# Shaping a minibinder for UPF0235 protein J7497_12175

Our target is the bacterial UPF0235 protein J7497_12175.

Target sequence: MAHENIRGNILNVRVTPRASSNRIQVIEQPDGTQLIRVYVTVPPEDGKANDAVIKLLAKELDIAQSSLTILSGHTSRNKKIRML

Starting minibinder: MRELRRALERIVDEALRRARSGIELSELLNEAMDEFHRRVIFPKGPPSEREQREIARMFREMDRLLRRYAGDRERLRRELIRLFFEHARRYLQ

The two are predicted to dock like this:
């Protein structure tokens, strides 16, 4: 529950594949917005990284995977993800 | 173990020298320690689920140290090296 401070229903996510552990970090940026750094151990191939990102976020936020939708950045490390 | 400590000191000192903000310091340390895990600690394949949880715990503690000692560069340096060394030596013996 280290991530109860996540605000809003659109998450700005930056994905790092091939990390040594699955983890997230919430960054409070100087402009008041949040950046969610998501580290996943899987390689960067499309589909695998996106699935791992959704699975990890759902677990950390304690919500169903179906509550998360990638709105943009499907092939980019920078993604916008809607949380319903 | 002296070589391990020196390697970790280099990682921390390089990140401290290069970073222009606490956010950038966090980025540099995450990158360097992920590479250290891949190249040095687990070169033959991914860590087990238990080992991954231990790695994630190390990064959570690193984040806590970065926030706690943001204004005390010398204390932050010592605590980061201590954290990384105590973590890494579990796997390199």
């Amino acid at each position: 529950m280290a991530h109860e401070n996540i605000r809003g229903n659109i998450l700005n996510v930056r994905v790092t594949p091939r990390a040594s552990s699955n983890r997230i970090q919430v960054i409070e940026q100087p402009d008041g917005t949040q950046l969610i750094r998501v580290y996943v151990t899987v390689p960067p191939e499309d589909g695998k990284a996106n699935d791992a990102v959704i699975k990890l976020l759902a677990k950390e936020l304690d919500i169903a995977q179906s509550s998360l939708t990638i709105l943009s950045g499907h092939t980019s490390r920078n993604k916008k993800i809607r949380m319903l | 173990m002296r070589e391990l400590r020196r390697a970790l000191e280099r990682i921390v000192d390089e990140a401290l020298r290069r970073a222009r903000s606490g956010i950038e310091l966090s980025e540099l340390l995450n990158e360097a320690m992920d590479e250290f895990h891949r190249r040095v600690i687990f070169p033959k394949g991914p860590p087990s689920e238990r080992e991954q949880r231990e790695i994630a715990r190390m990064f959570r503690e690193m984040d806590r140290l970065l926030r706690r000692y943001a204004g005390d560069r010398e204390r932050l340096r010592r605590e980061l090296i201590r954290l990384f060394f105590e973590h890494a030596r579990r796997y390199l013996q």

Every structure here comes from a model, and every effect on binding is predicted from those structures rather than measured.

## Helix 2 and its neighbours on helix 3

We begin with p.Asp34Glu, and predicted affinity is essentially unchanged. Asp34, on the binder's helix 2, rests against target Ala19, hydrogen bonds to the backbone and side chain of target Ser20, and forms a salt bridge with target Arg23. Glutamate preserves all of this, so the site seems to accept a longer acid. Elsewhere, binder Gln52 gains contact with target Ser21, while binder Arg38 loses its hydrogen bond to the backbone of target Arg18. The starting sequence remains our working design.

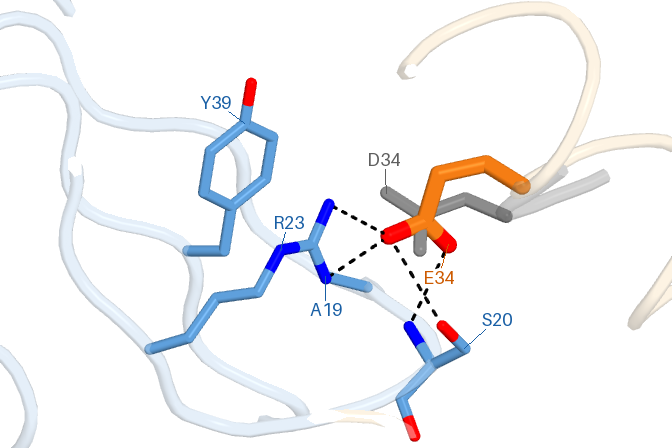
The p.Asp34Glu mutation, with the old side chain in gray, the new one in orange, and target Ala19, Ser20, Arg23 and Tyr39 in blue. Throughout, dashed lines are the polar contacts of just the one model drawn; the description keeps to bonds found in a majority of the models.

Trial 2 is p.Ile23Glu + p.Glu27Asp + p.Asp34Leu, and predicted affinity is far lower. Binder Ile23 normally lies against target Ile27, and binder Glu27 only grazes target Arg37. The variant cannot be placed reliably, so we have no new contacts to read. Putting a charge into a hydrophobic contact could hurt, as could removing the acid at 34.

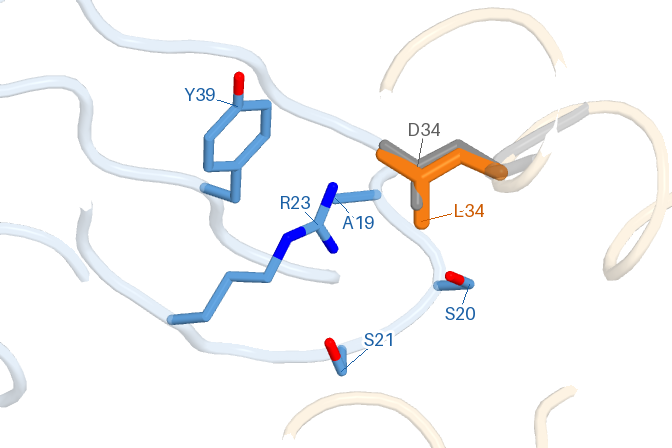
The p.Asp34Leu mutation, overlaid on the working design's pose near target Ala19, Ser20 and Arg23.

Trial 3, p.Glu27Asp + p.Asp34Asn + p.Ile55Thr, is predicted to be strongly deleterious. Again, no dependable pose emerges. Asparagine resembles aspartate in shape but cannot form the salt bridge with target Arg23. On helix 3, threonine offers less hydrophobic surface than Ile55, which sits against target Ser20 and Ser21. Either might matter, but we cannot separate them.

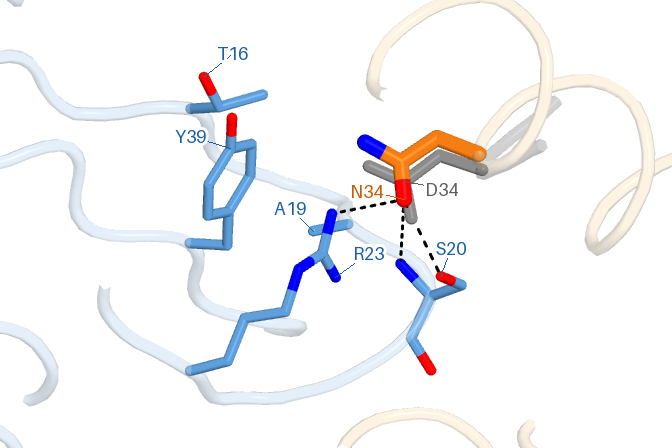
The p.Asp34Asn mutation beside target Ala19, Ser20 and Arg23.

With p.Ile23Asp + p.Asn30His + p.Ile55Met in trial 4, predicted affinity decreases sharply. Binder Asp23 only brushes target Ile27, where isoleucine was packed. His30, on helix 2, keeps the asparagine's hydrogen bond to target Arg23 and contact with target Tyr39, and also leans on that arginine. Binder Met55 retains target Ser20 but loses Ser21, and binder Asp63 lets go of target Gln25. The cost may be spread over several of these losses.

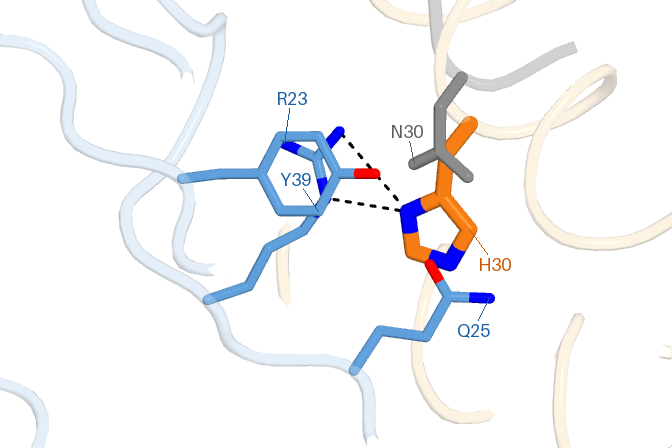
The p.Asn30His mutation among target Arg23, Gln25 and Tyr39.

Trial 5 brings p.Asp34Trp + p.Ile55Ser + p.Ala56Trp, and a much lower predicted affinity. All three positions face the target loop from Ala19 to Asn22, which binder Ala56 on helix 3 only just reaches. Without a trustworthy pose, we can only suspect that the tryptophans crowd this loop while the salt bridge at 34 and the packing at 55 are sacrificed.

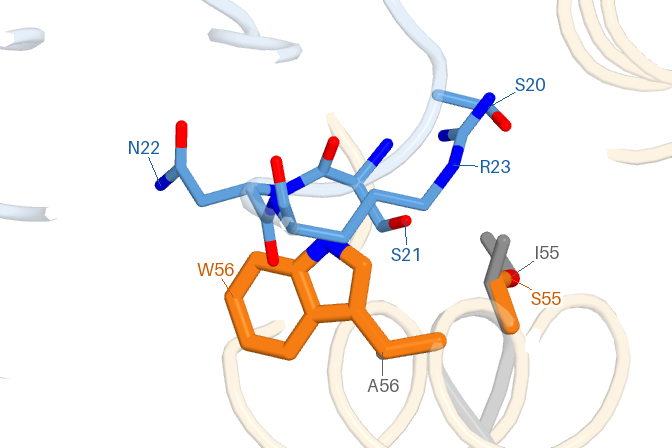
The p.Ile55Ser + p.Ala56Trp mutations, overlaid on the working design's pose beside target Ser20, Ser21, Asn22 and Arg23.

## Charged side chains along helix 2

Trial 6, p.Glu27Ala, is predicted to be neutral. Both the binder's glutamate and the alanine make only glancing contact with target Arg37. In this background, then, the charge seems to contribute little. We keep Glu27.

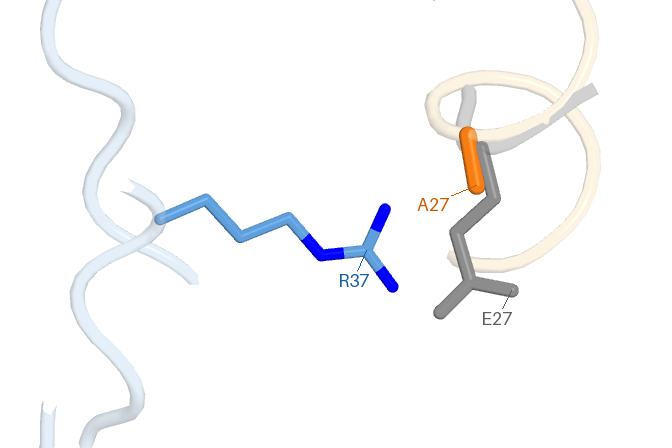
The p.Glu27Ala mutation next to target Arg37.

In trial 7, p.Arg38Lys leaves predicted affinity about where it was. Lysine makes the same hydrogen bond to the backbone of target Arg18, which suggests that either long, positive donor will serve. Binder Asp34 also gains some packing against target Ser20. The working design is still the starting sequence.

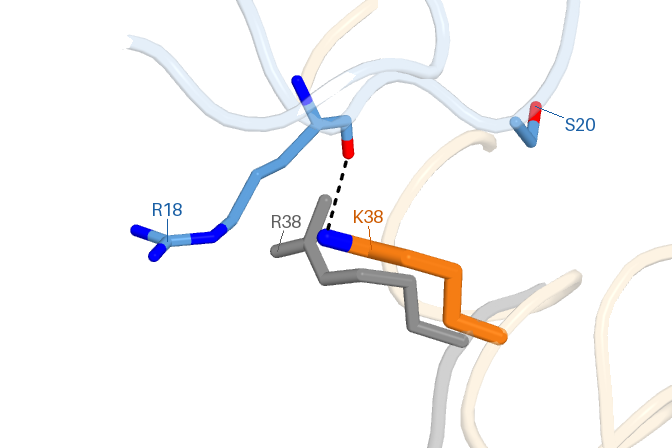
The p.Arg38Lys mutation with target Arg18 and Ser20.

## The target's serine loop and adjoining strands

Trial 8 is p.Ala56Ser, and predicted affinity increases. Alanine merely skims target Ser21 and Asn22, whereas serine hydrogen bonds to Ser21. Nearby, binder His37 gains a hydrogen bond to target Ser20, and binder Gln52 settles against target Ser21. The likely explanation is that a hydroxyl gives this polar loop a partner while adding very little bulk. Ser56 joins the working design.

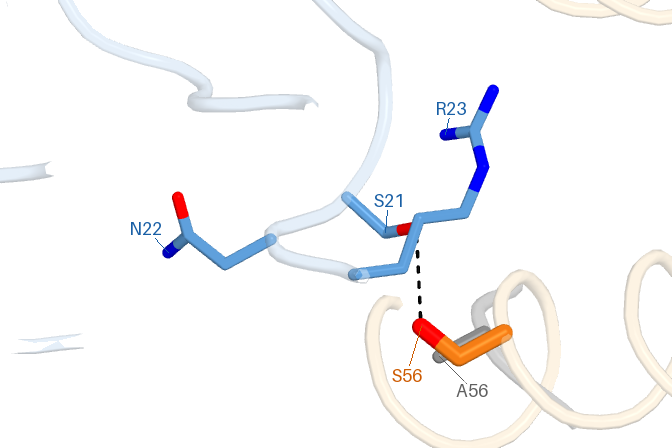
The p.Ala56Ser mutation facing target Ser21, Asn22 and Arg23.

Trial 9 applies p.Ser26Asp + p.Glu27Asp + p.Asp34Asn, and predicted affinity is far lower. In the updated working design, binder Ser26 hydrogen bonds to target Gln25 and Arg37, while binder Glu27 now forms a salt bridge with target Arg14 and rests on Arg37. The variant's placement is too uncertain to show what survives. Losing the charge at 34 is again a suspect, though it is not tested alone.

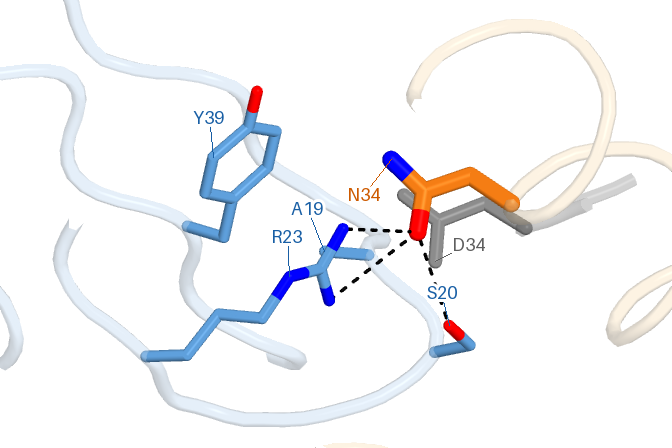
The p.Asp34Asn mutation with target Ala19, Ser20, Arg23 and Tyr39.

On helix 3, trial 10 combines p.Ser56Phe + p.Phe59Asn + p.Asp63Asn, a set predicted to be highly deleterious. It removes the hydroxyl that bonds to target Ser21 and the ring that lies against target Arg23, and it neutralizes the acid that meets target Gln25. No reliable arrangement is found for the complex, so the share of each mutation stays open.

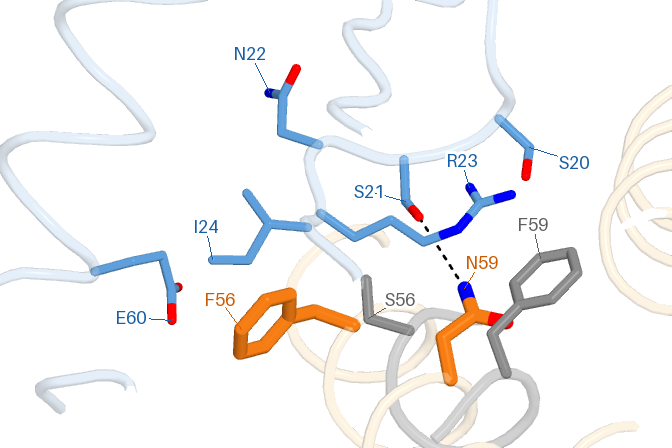
The p.Ser56Phe + p.Phe59Asn mutations near target Ser20, Ser21, Asn22 and Arg23.

For trial 11 we take p.Asp34Pro, and predicted affinity decreases greatly. Proline hardly reaches target Arg18, Ala19 and Ser20, and the aspartate's hydrogen bonds and salt bridge vanish. Farther away, target Gln25 loses its hydrogen bond with binder Ser26 and its packing with binder Asp63. This does isolate position 34, but proline also tends to distort helices, so the missing acid may be only part of the cost.

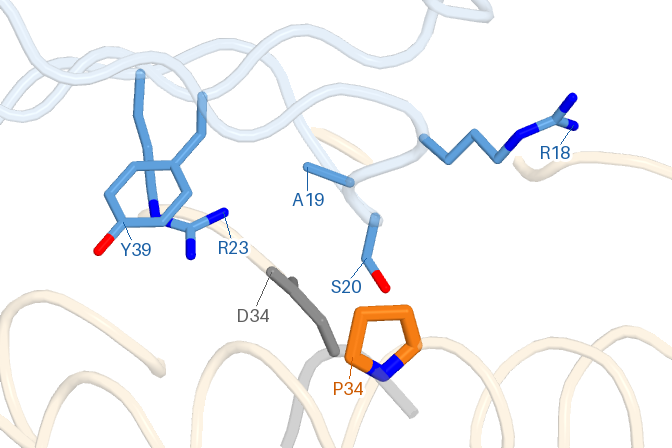
The p.Asp34Pro mutation beside target Arg18, Ala19, Ser20 and Arg23.

Trial 12, p.Phe59Ser, gives a much lower predicted affinity. Notice that serine actually makes a hydrogen bond to target Arg23, where phenylalanine only packed, and that binder Asp34 gains contact with target Ser20. Neither compensates. An aromatic ring offers arginine a broad surface to lie on, and here that appears to be worth more than the new bond.

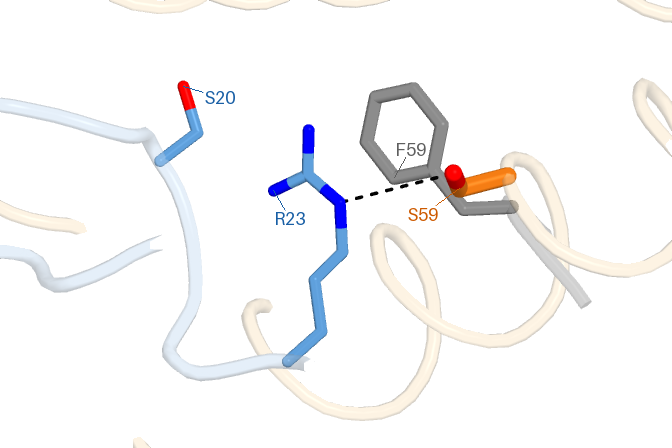
The p.Phe59Ser mutation with target Ser20 and Arg23.

Trial 13 is p.Asn30Glu + p.Asp34Phe + p.Gln52Leu, and predicted affinity decreases steeply. The variant has no convincing pose. Binder Asn30 and Asp34, both polar partners of target Arg23, are replaced together, along with the glutamine that touches target Ser21. Disruption around that arginine is a reasonable guess.

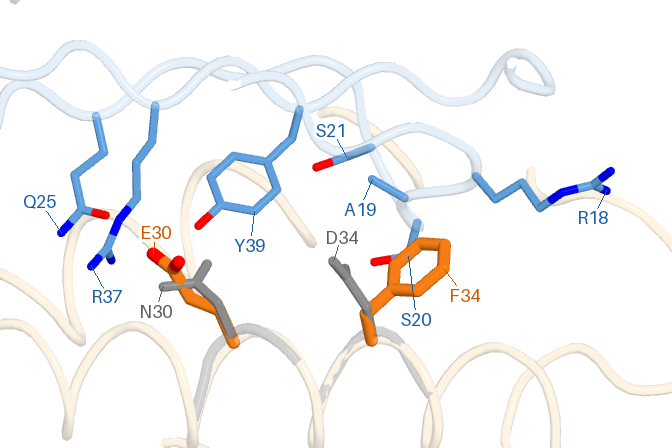
The p.Asn30Glu + p.Asp34Phe mutations, overlaid on the working design's pose near target Ala19, Ser20, Gln25 and Tyr39.

Trial 14 takes p.Gln52Leu alone, and predicted affinity is lower. Glutamine, on helix 3, sits against target Ser21, but leucine makes only marginal contact with target Ser20, Ser21 and Thr41. Binder His37 loses its hydrogen bond to target Ser20, although binder Asp34 gains packing there. A branched hydrocarbon probably suits this hydroxyl-rich patch less well than an amide does.

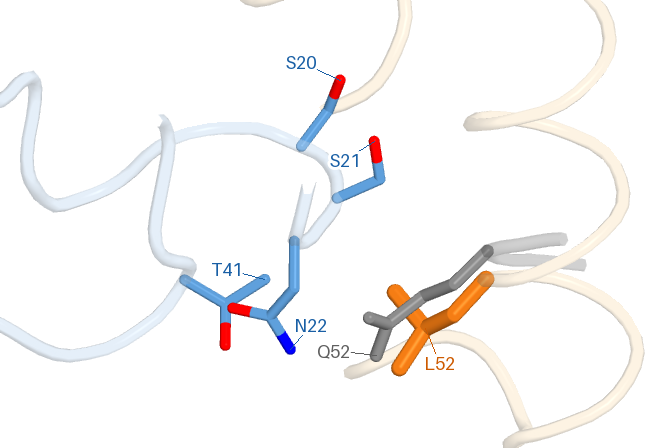
The p.Gln52Leu mutation near target Ser20, Ser21, Asn22 and Thr41.

In trial 15, p.Ala32Val + p.Ser56Ala + p.Leu66Ile is predicted to be strongly deleterious. Returning to alanine removes the hydrogen bond to target Ser21, and the bond from binder His37 to target Ser20 goes too, mirroring trial 8. Binder positions 32 and 66 have no consistent contact with the target before or after. They might affect how the binder's helices fit together, but the contacts cannot tell us.

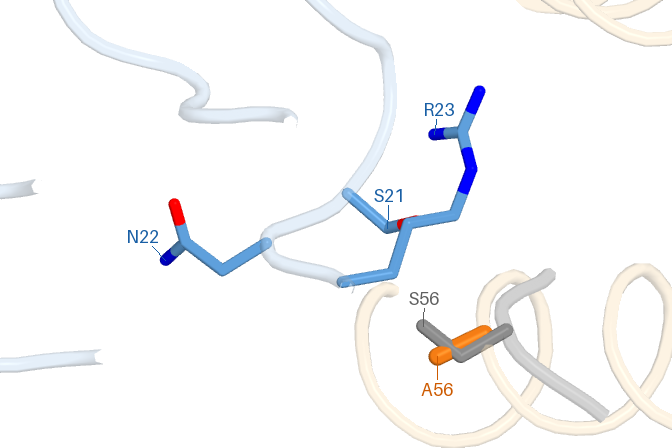
The p.Ser56Ala mutation facing target Ser21, Asn22 and Arg23.

Trial 16 is p.Glu27Asp + p.Gln52Asn + p.Asp63Ile, and predicted affinity is higher. Binder Asp27 keeps the salt bridge with target Arg14 and the contact with Arg37. Binder Asn52 still touches target Ser21 and adds a hydrogen bond to the backbone of Asn22. Binder Ile63 stays against target Gln25 but gives up the aspartate's hydrogen bond.

Around them, binder Asn30 gains hydrogen bonds to target Gln25 and Tyr39, while binder Ser26 and His37 lose theirs to target Gln25 and Ser20, respectively. Those lost bonds therefore look dispensable. The shorter amide at 52 may fit the loop better, but no single mutation can claim the gain. All three enter the working design.

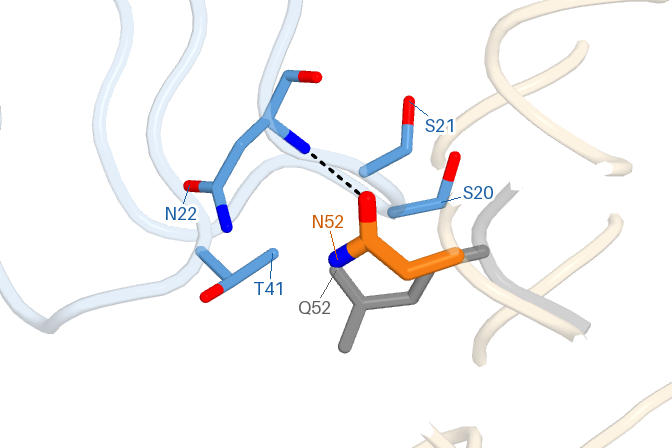
The p.Gln52Asn mutation near target Ser20, Ser21, Asn22 and Thr41.

## The whole interface

The best design overall carries p.Glu27Asp + p.Gln52Asn + p.Ala56Ser + p.Asp63Ile. Its predicted affinity is far higher than that of the starting design, and its interface is modelled with confidence.

Final sequence: MRELRRALERIVDEALRRARSGIELSDLLNEAMDEFHRRVIFPKGPPSERENREISRMFREMIRLLRRYAGDRERLRRELIRLFFEHARRYLQ

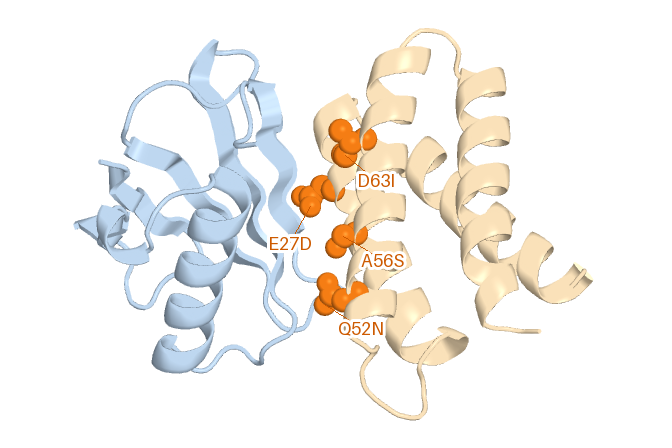
The final complex, with the target in pale blue, the binder in pale orange, and side chains that differ from the start as orange spheres.

So what does this target want? On the binder's helix 2, the predictions favor an acid at 34, either aspartate or glutamate, to engage target Ser20 and Arg23. Beside it, binder Asn30 links target Arg23, Gln25 and Tyr39, and arginine or lysine at 38 reaches the backbone of target Arg18. Binder Ile23 covers target Ile27, binder Ser26 bonds to target Arg37, and binder His37 rests on target Ser20. An acid at 27 can pair with target Arg14, although alanine is tolerated in the starting background.

On helix 3, the predictions favor compact polar groups facing target Ser21 and Asn22, namely serine at 56 and an amide at 52. Hydrophobic side chains do the rest: Ile55 against the target's serines, Phe59 against its Arg23 and, in the best combination, Ile63 against its Gln25.

They argue against proline at 34, leucine at 52, and trading the ring at 59 for a small hydrogen-bonding group. More tentatively, since the evidence comes from combined mutations, they also argue against other uncharged residues at 34, acids at 23, small polar residues at 55 and bulky aromatics at 56.